# Designing a nanobody against a Shinella DUF4926 protein

The target is a DUF4926 domain-containing protein from an unclassified Shinella.

Target sequence: MIGQYDYIFRHYGVRPVVGGRVEHTVTGEFGTILKEADTHKHYVHVRFDGCDQPGLCHPMELDFLAPDEIEGASAPSSSGTGGTNDVA

Starting nanobody, numbered sequentially along the chain: EVQLVESGGGLVQPGGSLRLSCAASGRIPSVKIMGWYRQAPGKGRELVAGIKVRVGVTGYADSVKGRFTISRDNAKNTLYLQMNSLRPEDTAVYYCAFHGRRRTGGRLRRVHYWGQGTLVTVSS

Co-folded model of the target and the binder:
């Protein structure tokens, strides 16, 4: 770790990763996590797709996307095994 | 189709308490985040409280921390918000929302549901 988002890690058990992808729960917009802002250490610094200016977001307003959740990602190799029953 | 239905809103005096409920009318697979949001007249919709389902972490907006408690009942697919020490500035329409992603036919798609809202008015 390079000392980014330590406050959020301590308080929420998740560390935002610079370059990681998020989706905003209110707007549905996708964005990229930037370096921690100089102020508001309890917020995540995000540049949303199609927006020139980054913003600060509460960690609970963000869905931190796993690599297999990013648009265009292939299904995991095991997703089809017994797959018709997996969603129940 | 799935609907979220909020209940428990009403008129209450400052310092009072209310408990909001949000029931899902069907199965909502692959939910990652459950949350309460609110919108006061002339303002945008803002976070009140959330649960990240996978890890179980709860979080609160600064303005409600220590006064509100989010919880859930997995068996009934129900989300709750206990609101204590209510203030006039808590007056708003409160919405629940379930957010997630599911794989359908190998494609990953957004799952996002909002309730219609329940009004909370805090006034003497």

All structures and binding outcomes here are computed, and none has been tested in the lab.

## G to F at position 59

Versus the starting design, our first template, this variant is probably a far weaker binder. G59 in CDR2 just grazes the target's Y12 and M60. With phenylalanine there, the model finds no convincing binding pose, perhaps because the ring has no room.

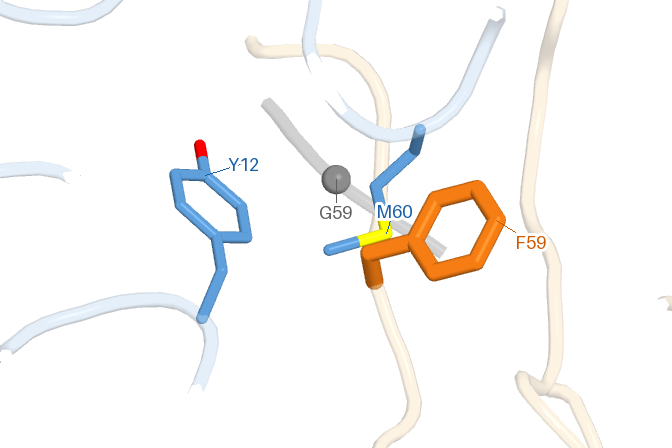
G to F at position 59 near Y12 and M60, with the old residue gray, the new one orange and target residues blue. Only one of the repeated predictions is pictured each time, with dashes for its possible hydrogen bonds; the text goes by what most predictions agree on, which may be fewer bonds.

## G to H at position 50

Think of this swap as a major predicted downgrade. G50, also in CDR2, lightly brushes the target's M60. Histidine leaves the placement of the nanobody uncertain, which suggests another tight spot.

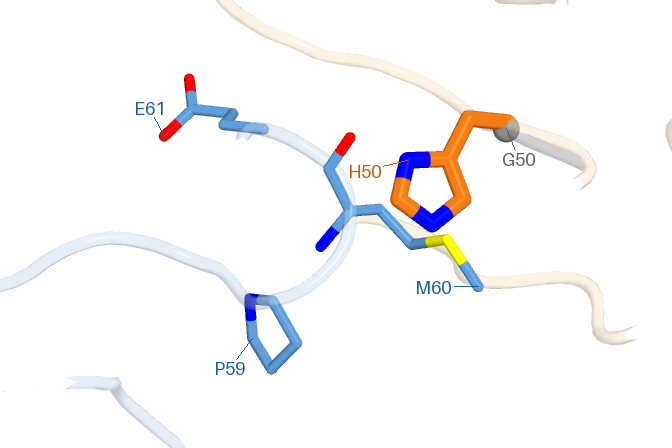
G to H at position 50, laid onto the earlier pose beside target P59, M60 and E61.

## G to R at position 50

With arginine here, binding is likely to be much poorer. The glycine's faint contact with target M60 gives way to no reliable pose. Arginine is flexible and could in principle pair with the target's E61, so bulk is the likelier problem.

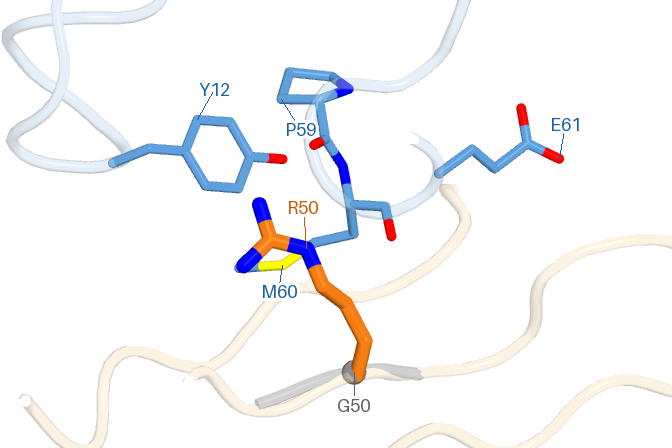
G to R at position 50, laid onto the earlier pose near target Y12, P59, M60 and E61.

## R to Y at position 110

This variant probably binds about as well as the template. R110 in CDR3 rests against the target's E23 and G28 and forms a salt bridge with E23. In a shifted pose, tyrosine instead meets F30 and L65 and hydrogen-bonds to the E69 backbone.

The binder's R101 switches its salt bridge from E23 to E69, and its H112 gains a hydrogen bond to E23. The trades seem to cancel, and the template stays.

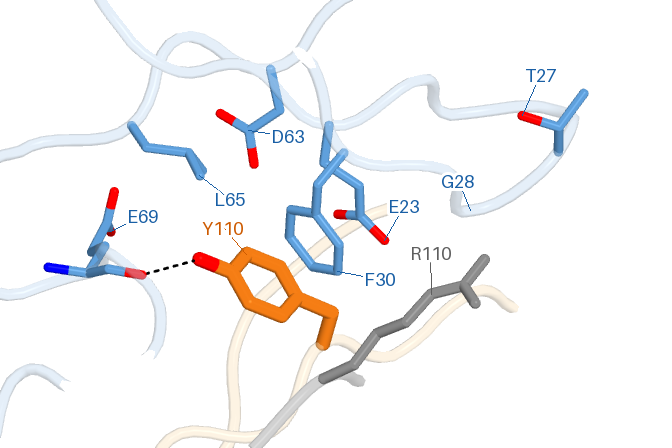
R to Y at position 110, with target E23, G28, F30, L65 and E69.

## G to I at position 59

Expect a steep downgrade in binding. Where this CDR2 glycine skims the target's Y12 and M60, isoleucine yields no dependable pose. A hydrophobic side chain might seem to suit those neighbors, but it probably cannot fit.

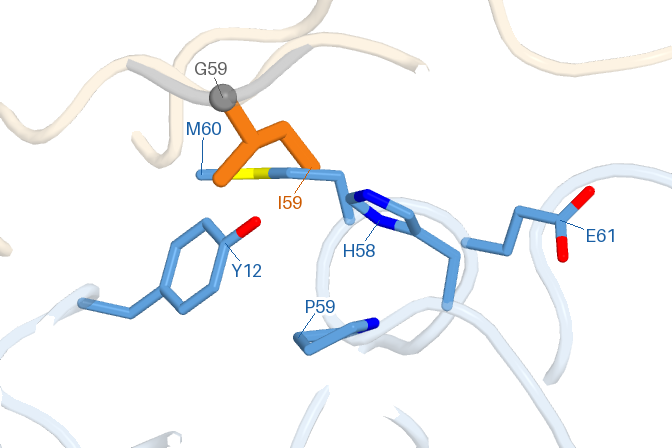
G to I at position 59, laid onto the earlier pose near target Y12, H58 and M60.

## H to E at position 99

If this swap is made, binding is likely to be far poorer. H99 in CDR3 hydrogen-bonds to the target's E23 and D63 and leans against T25 and D63. With glutamate, the model cannot settle on a pose. The new negative charge plausibly repels both acids.

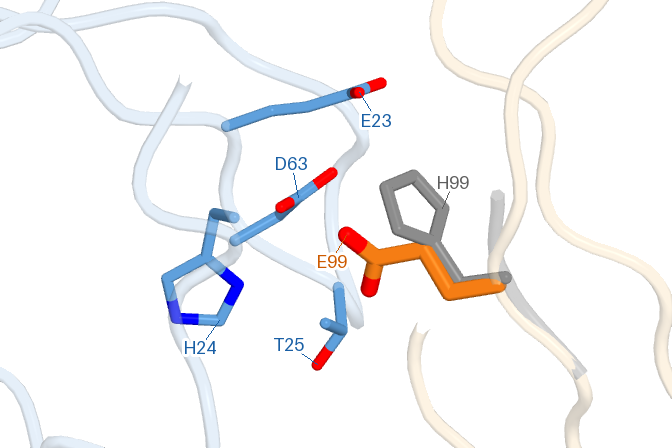
H to E at position 99, laid onto the earlier pose by target E23, T25 and D63.

## V to Y at position 57

Versus the template, this is probably an equally good binder. V57 in CDR2 sits against the target's Y12. Tyrosine keeps that contact and reaches G13 as the pose shifts. There seems to be room but little reward, so valine stays.

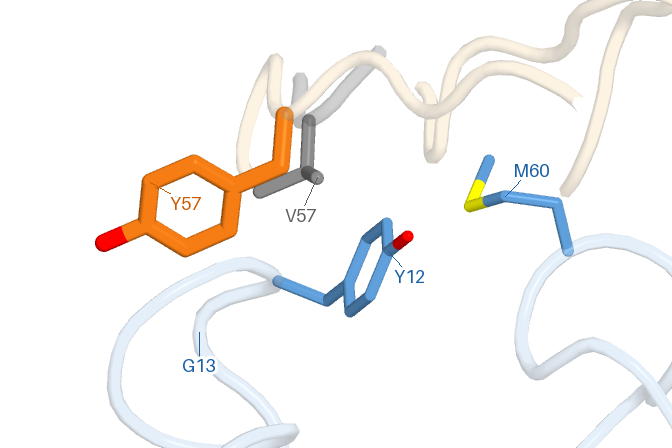
V to Y at position 57, with target Y12, G13 and M60.

## G to L at position 59

Think of leucine as another large predicted downgrade. The glycine's light touch on target Y12 and M60 is again replaced by an uncertain pose. Leucine branches farther from the backbone than isoleucine, so the trouble appears to be size more than shape.

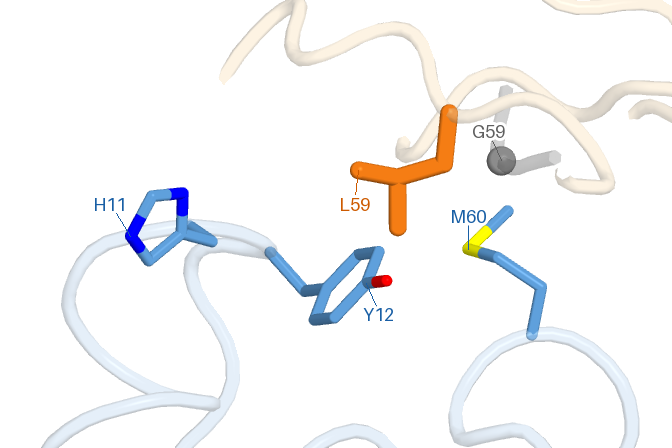
G to L at position 59, with target H11, Y12 and M60.

## M to I at position 34, R to Y at 103, L to Y at 108

With these swaps, binding is likely to be better, and all three enter the template. Position 34 in CDR1 makes no lasting target contact either way. In CDR3, R103 loses its hydrogen bond to the target's D68 backbone, and Y103 finds no steady partner.

L108, also in CDR3, touches the target's E69, whereas Y108 lies against both D68 and E69 and hydrogen-bonds to D68. A ring with a hydroxyl plausibly suits this acidic helix, but the pose shifts too, and no single swap can take the credit.

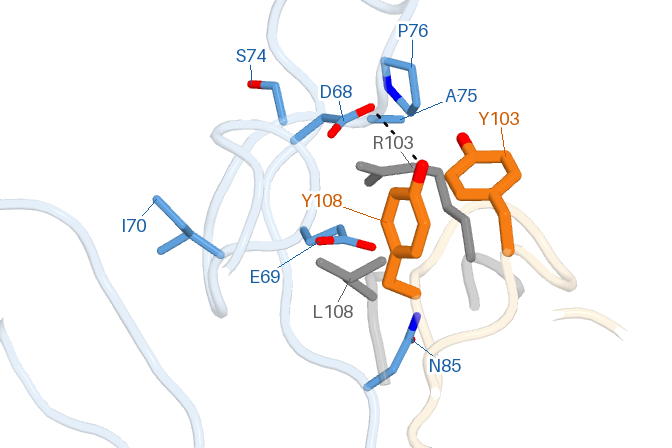
L to Y at position 108 and R to Y at 103, with target D68, E69, A75 and P76.

## P to D at position 29, V to L at 111

This variant is probably a stronger binder and becomes the template. Neither position 29 in CDR1 nor 111 in CDR3 holds a steady target contact, before or after. The binder's H112 gains a hydrogen bond to target E23, so the effect may be indirect, through loop shape.

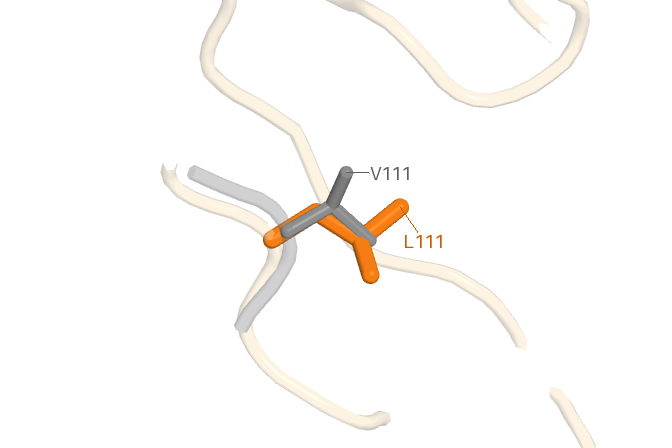
V to L at position 111, with no target residue close enough to draw.

## K to H at position 32, H to L at 99, R to K at 110

Think of this trio as a severe predicted downgrade. In the template, CDR1's K32 forms salt bridges with the target's D63 and E69. In CDR3, H99 touches T25, while R110 pairs with E23, touches F30 and hydrogen-bonds to the G28 backbone.

The variant has no trustworthy pose. Losing charge and hydrogen-bonding groups opposite an acidic patch could explain that, though the swaps cannot be separated.

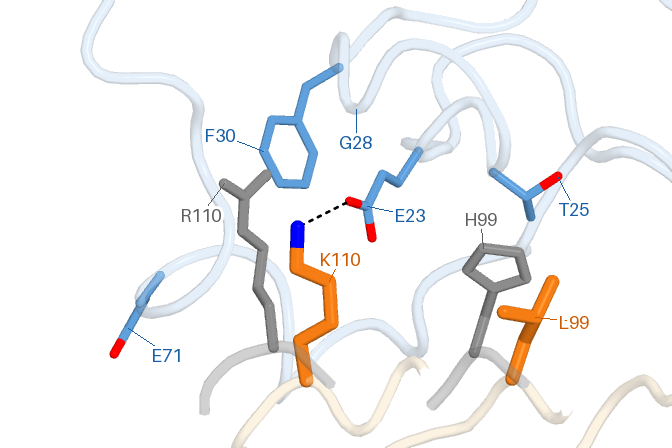
R to K at position 110 and H to L at 99, with target E23, T25, G28 and F30.

## Y to R at position 103, Y to W at 108

With these CDR3 swaps, binding is likely to be comparable, and the template stays. Position 103 only grazes the target, at N85 before and S78 after. W108 covers D68 and E69 as tyrosine does, with its hydrogen bond now going to the D68 backbone. Either ring seems to serve.

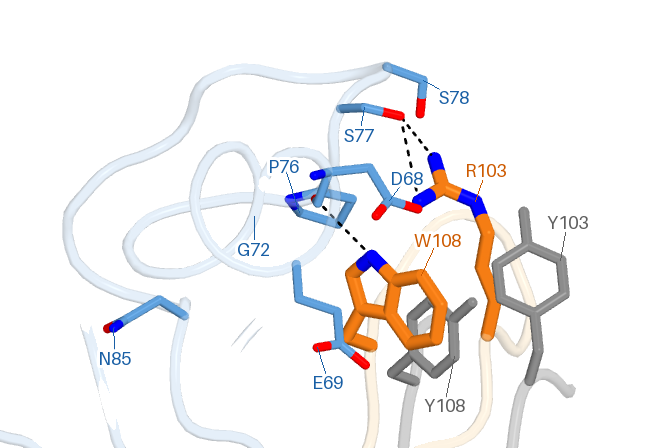
Y to W at position 108 and Y to R at 103, with target D68, E69, S78 and N85.

## K to R at position 32, R to K at 54, R to S at 107

This variant probably binds on a par with the template, which is kept. R32 in CDR1 preserves the salt bridges to target D63 and E69, suggesting that charge is what counts. Position 54 in CDR2 has no steady contact either way, and S107 in CDR3 drops a hydrogen bond to the target's N85 backbone.

Elsewhere, the binder's R101 trades packing against E69 for a bond to its backbone, and Y108 loses its bond to D68.

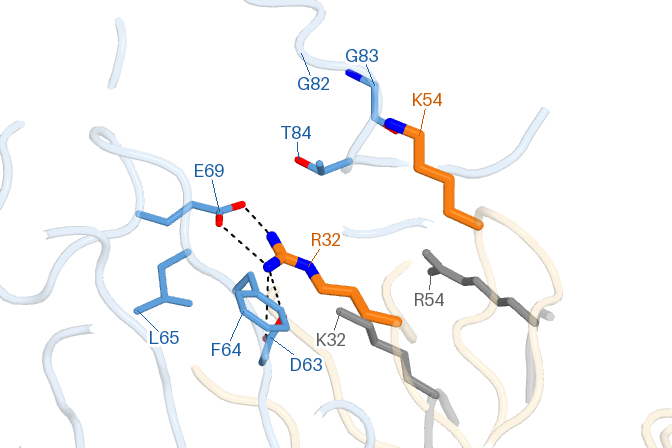
K to R at position 32 and R to K at 54, with target D63, F64, L65 and E69.

## G to S at position 59, R to H at 107, R to H at 110

Expect a heavy downgrade, with no credible modeled pose. Serine adds a side chain where CDR2 skims the target's Y12, H58 and M60. The mostly neutral histidines replace CDR3 arginines that bond to the target's N85 backbone (R107) and to E23 and the G28 backbone (R110). Crowding, lost charge or both could be responsible.

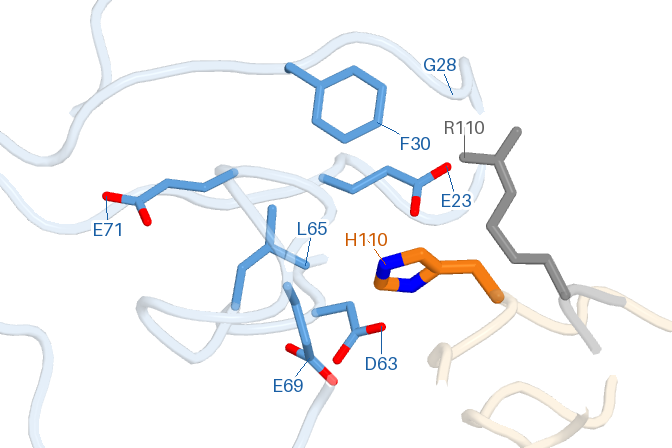
R to H at position 110, with target E23, G28 and F30.

## I to G at position 51, R to Y at 101

If these swaps are made, binding is likely to be poorer. Position 51 in CDR2 barely reaches target M60 in either form. R101 in CDR3 forms salt bridges with the target's E23 and D63 and lies along L65 and E69, while Y101 merely brushes E69.

The binder's Y108 also loses its bond to D68, though framework R45 gains contact with V26. The missing salt bridges are the obvious suspect, but glycine may also loosen the fold.

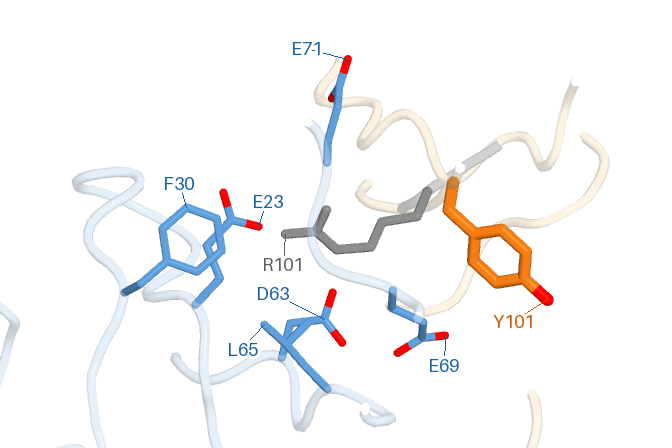
R to Y at position 101, with target E23, D63, L65 and E69.

## G to N at position 59, Y to K at 103

Versus the template, this is probably a much weaker binder, and its pose is unresolved. Y103 in CDR3 hardly meets the target's N85, and arginine was tolerated there in an earlier variant. Suspicion therefore falls on the CDR2 asparagine, which must fit beside target Y12, H58 and M60.

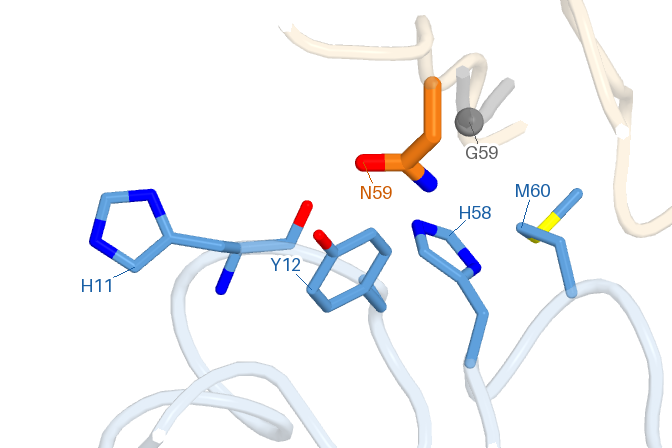
G to N at position 59, with target H11, Y12, H58 and M60.

## G to Y at position 50, Y to N at 108

Think of this pair as a sharp predicted downgrade, again without a reliable pose. Tyrosine adds bulk to CDR2 beside the target's M60, while asparagine removes the CDR3 ring covering D68 and E69. Given the earlier swaps at position 50, crowding there may be explanation enough.

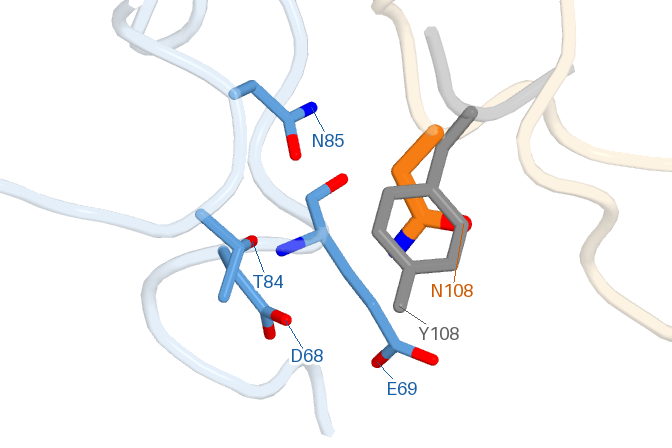
Y to N at position 108, laid onto the earlier pose near target D68 and E69.

## H to Y at position 99

With this CDR3 swap, binding is likely to be better, and it joins the template. By now H99 only touches the target's T25. Tyrosine lies against E23, T25 and D63 and hydrogen-bonds to both acids, plausibly because it reaches farther and offers a donor without negative charge.

As the pose shifts, the binder's R101 trades packing for a salt bridge with E69, and R110 bonds to the T25 and V26 backbone. Framework residues Y37 and D62 lose hydrogen bonds to target T25 and Y43, respectively.

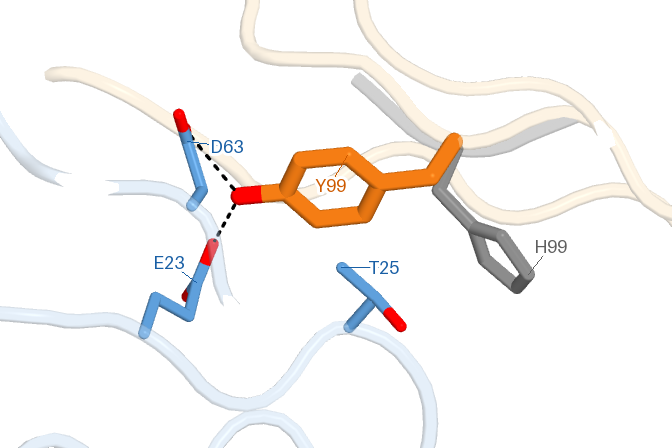
H to Y at position 99, with the old binder laid onto the new pose by target E23, T25 and D63.

## R to K at position 110

Versus the template, this variant is probably the weaker binder. R110 in CDR3 touches the target's E23 and G28 and hydrogen-bonds to the T25 and V26 backbone. Lysine forms a salt bridge with E23 but loses the backbone bonds and G28.

The pose shifts, and despite some new contacts elsewhere, the binder's R101 loses its bridge to E69 and H112 leaves V26. Charge alone seems insufficient here: arginine and tyrosine both offer a broad, flat group that lysine lacks.

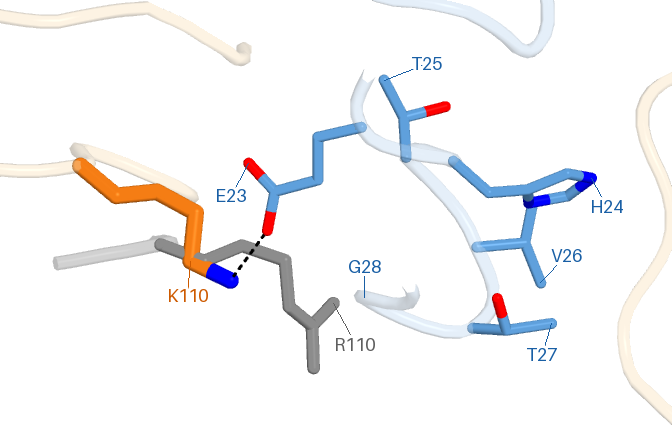
R to K at position 110, with target E23, T25, V26 and G28.

## What this target wants from a binder

The best design is the template with Y99, predicted to bind far better than the start and with a confidently modeled interface. It carries P to D at position 29, M to I at 34, H to Y at 99, R to Y at 103, L to Y at 108 and V to L at 111.

Final sequence: EVQLVESGGGLVQPGGSLRLSCAASGRIDSVKIIGWYRQAPGKGRELVAGIKVRVGVTGYADSVKGRFTISRDNAKNTLYLQMNSLRPEDTAVYYCAFYGRRYTGGRYRRLHYWGQGTLVTVSS

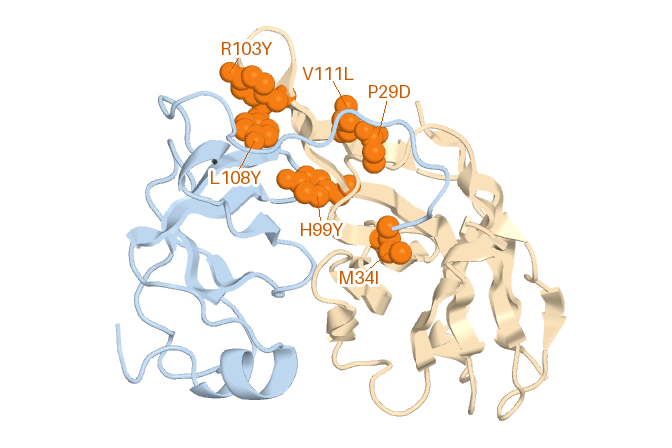
The final complex, with the target pale blue, the binder pale orange and the changed side chains as orange spheres.

The predictions favor positive charge and hydrogen-bond donors facing the target's E23, D63 and E69. On the binder, that means lysine or arginine at 32, tyrosine at 99 and arginine at 101. Arginine suits 110, where tyrosine was comparable in an earlier template. An aromatic ring suits 108, against target E69 and P76, while 57 and 103 appear more forgiving.

Positions that were never varied also carry the modeled interface. The binder's K52 bonds to the target's P59 and L62 backbone, its Y60 backbone to H58, and its D62 to H42. Binder I33 supplies packing against target D63, L47 against H58 and E61, and Y37 and H112 against V26.

The predictions argue against an acid at binder position 99 and lysine at 110. Above all, they favor keeping glycine at 50 and 59, beside the target's M60: every variant with a side chain at either spot is expected to bind far more weakly.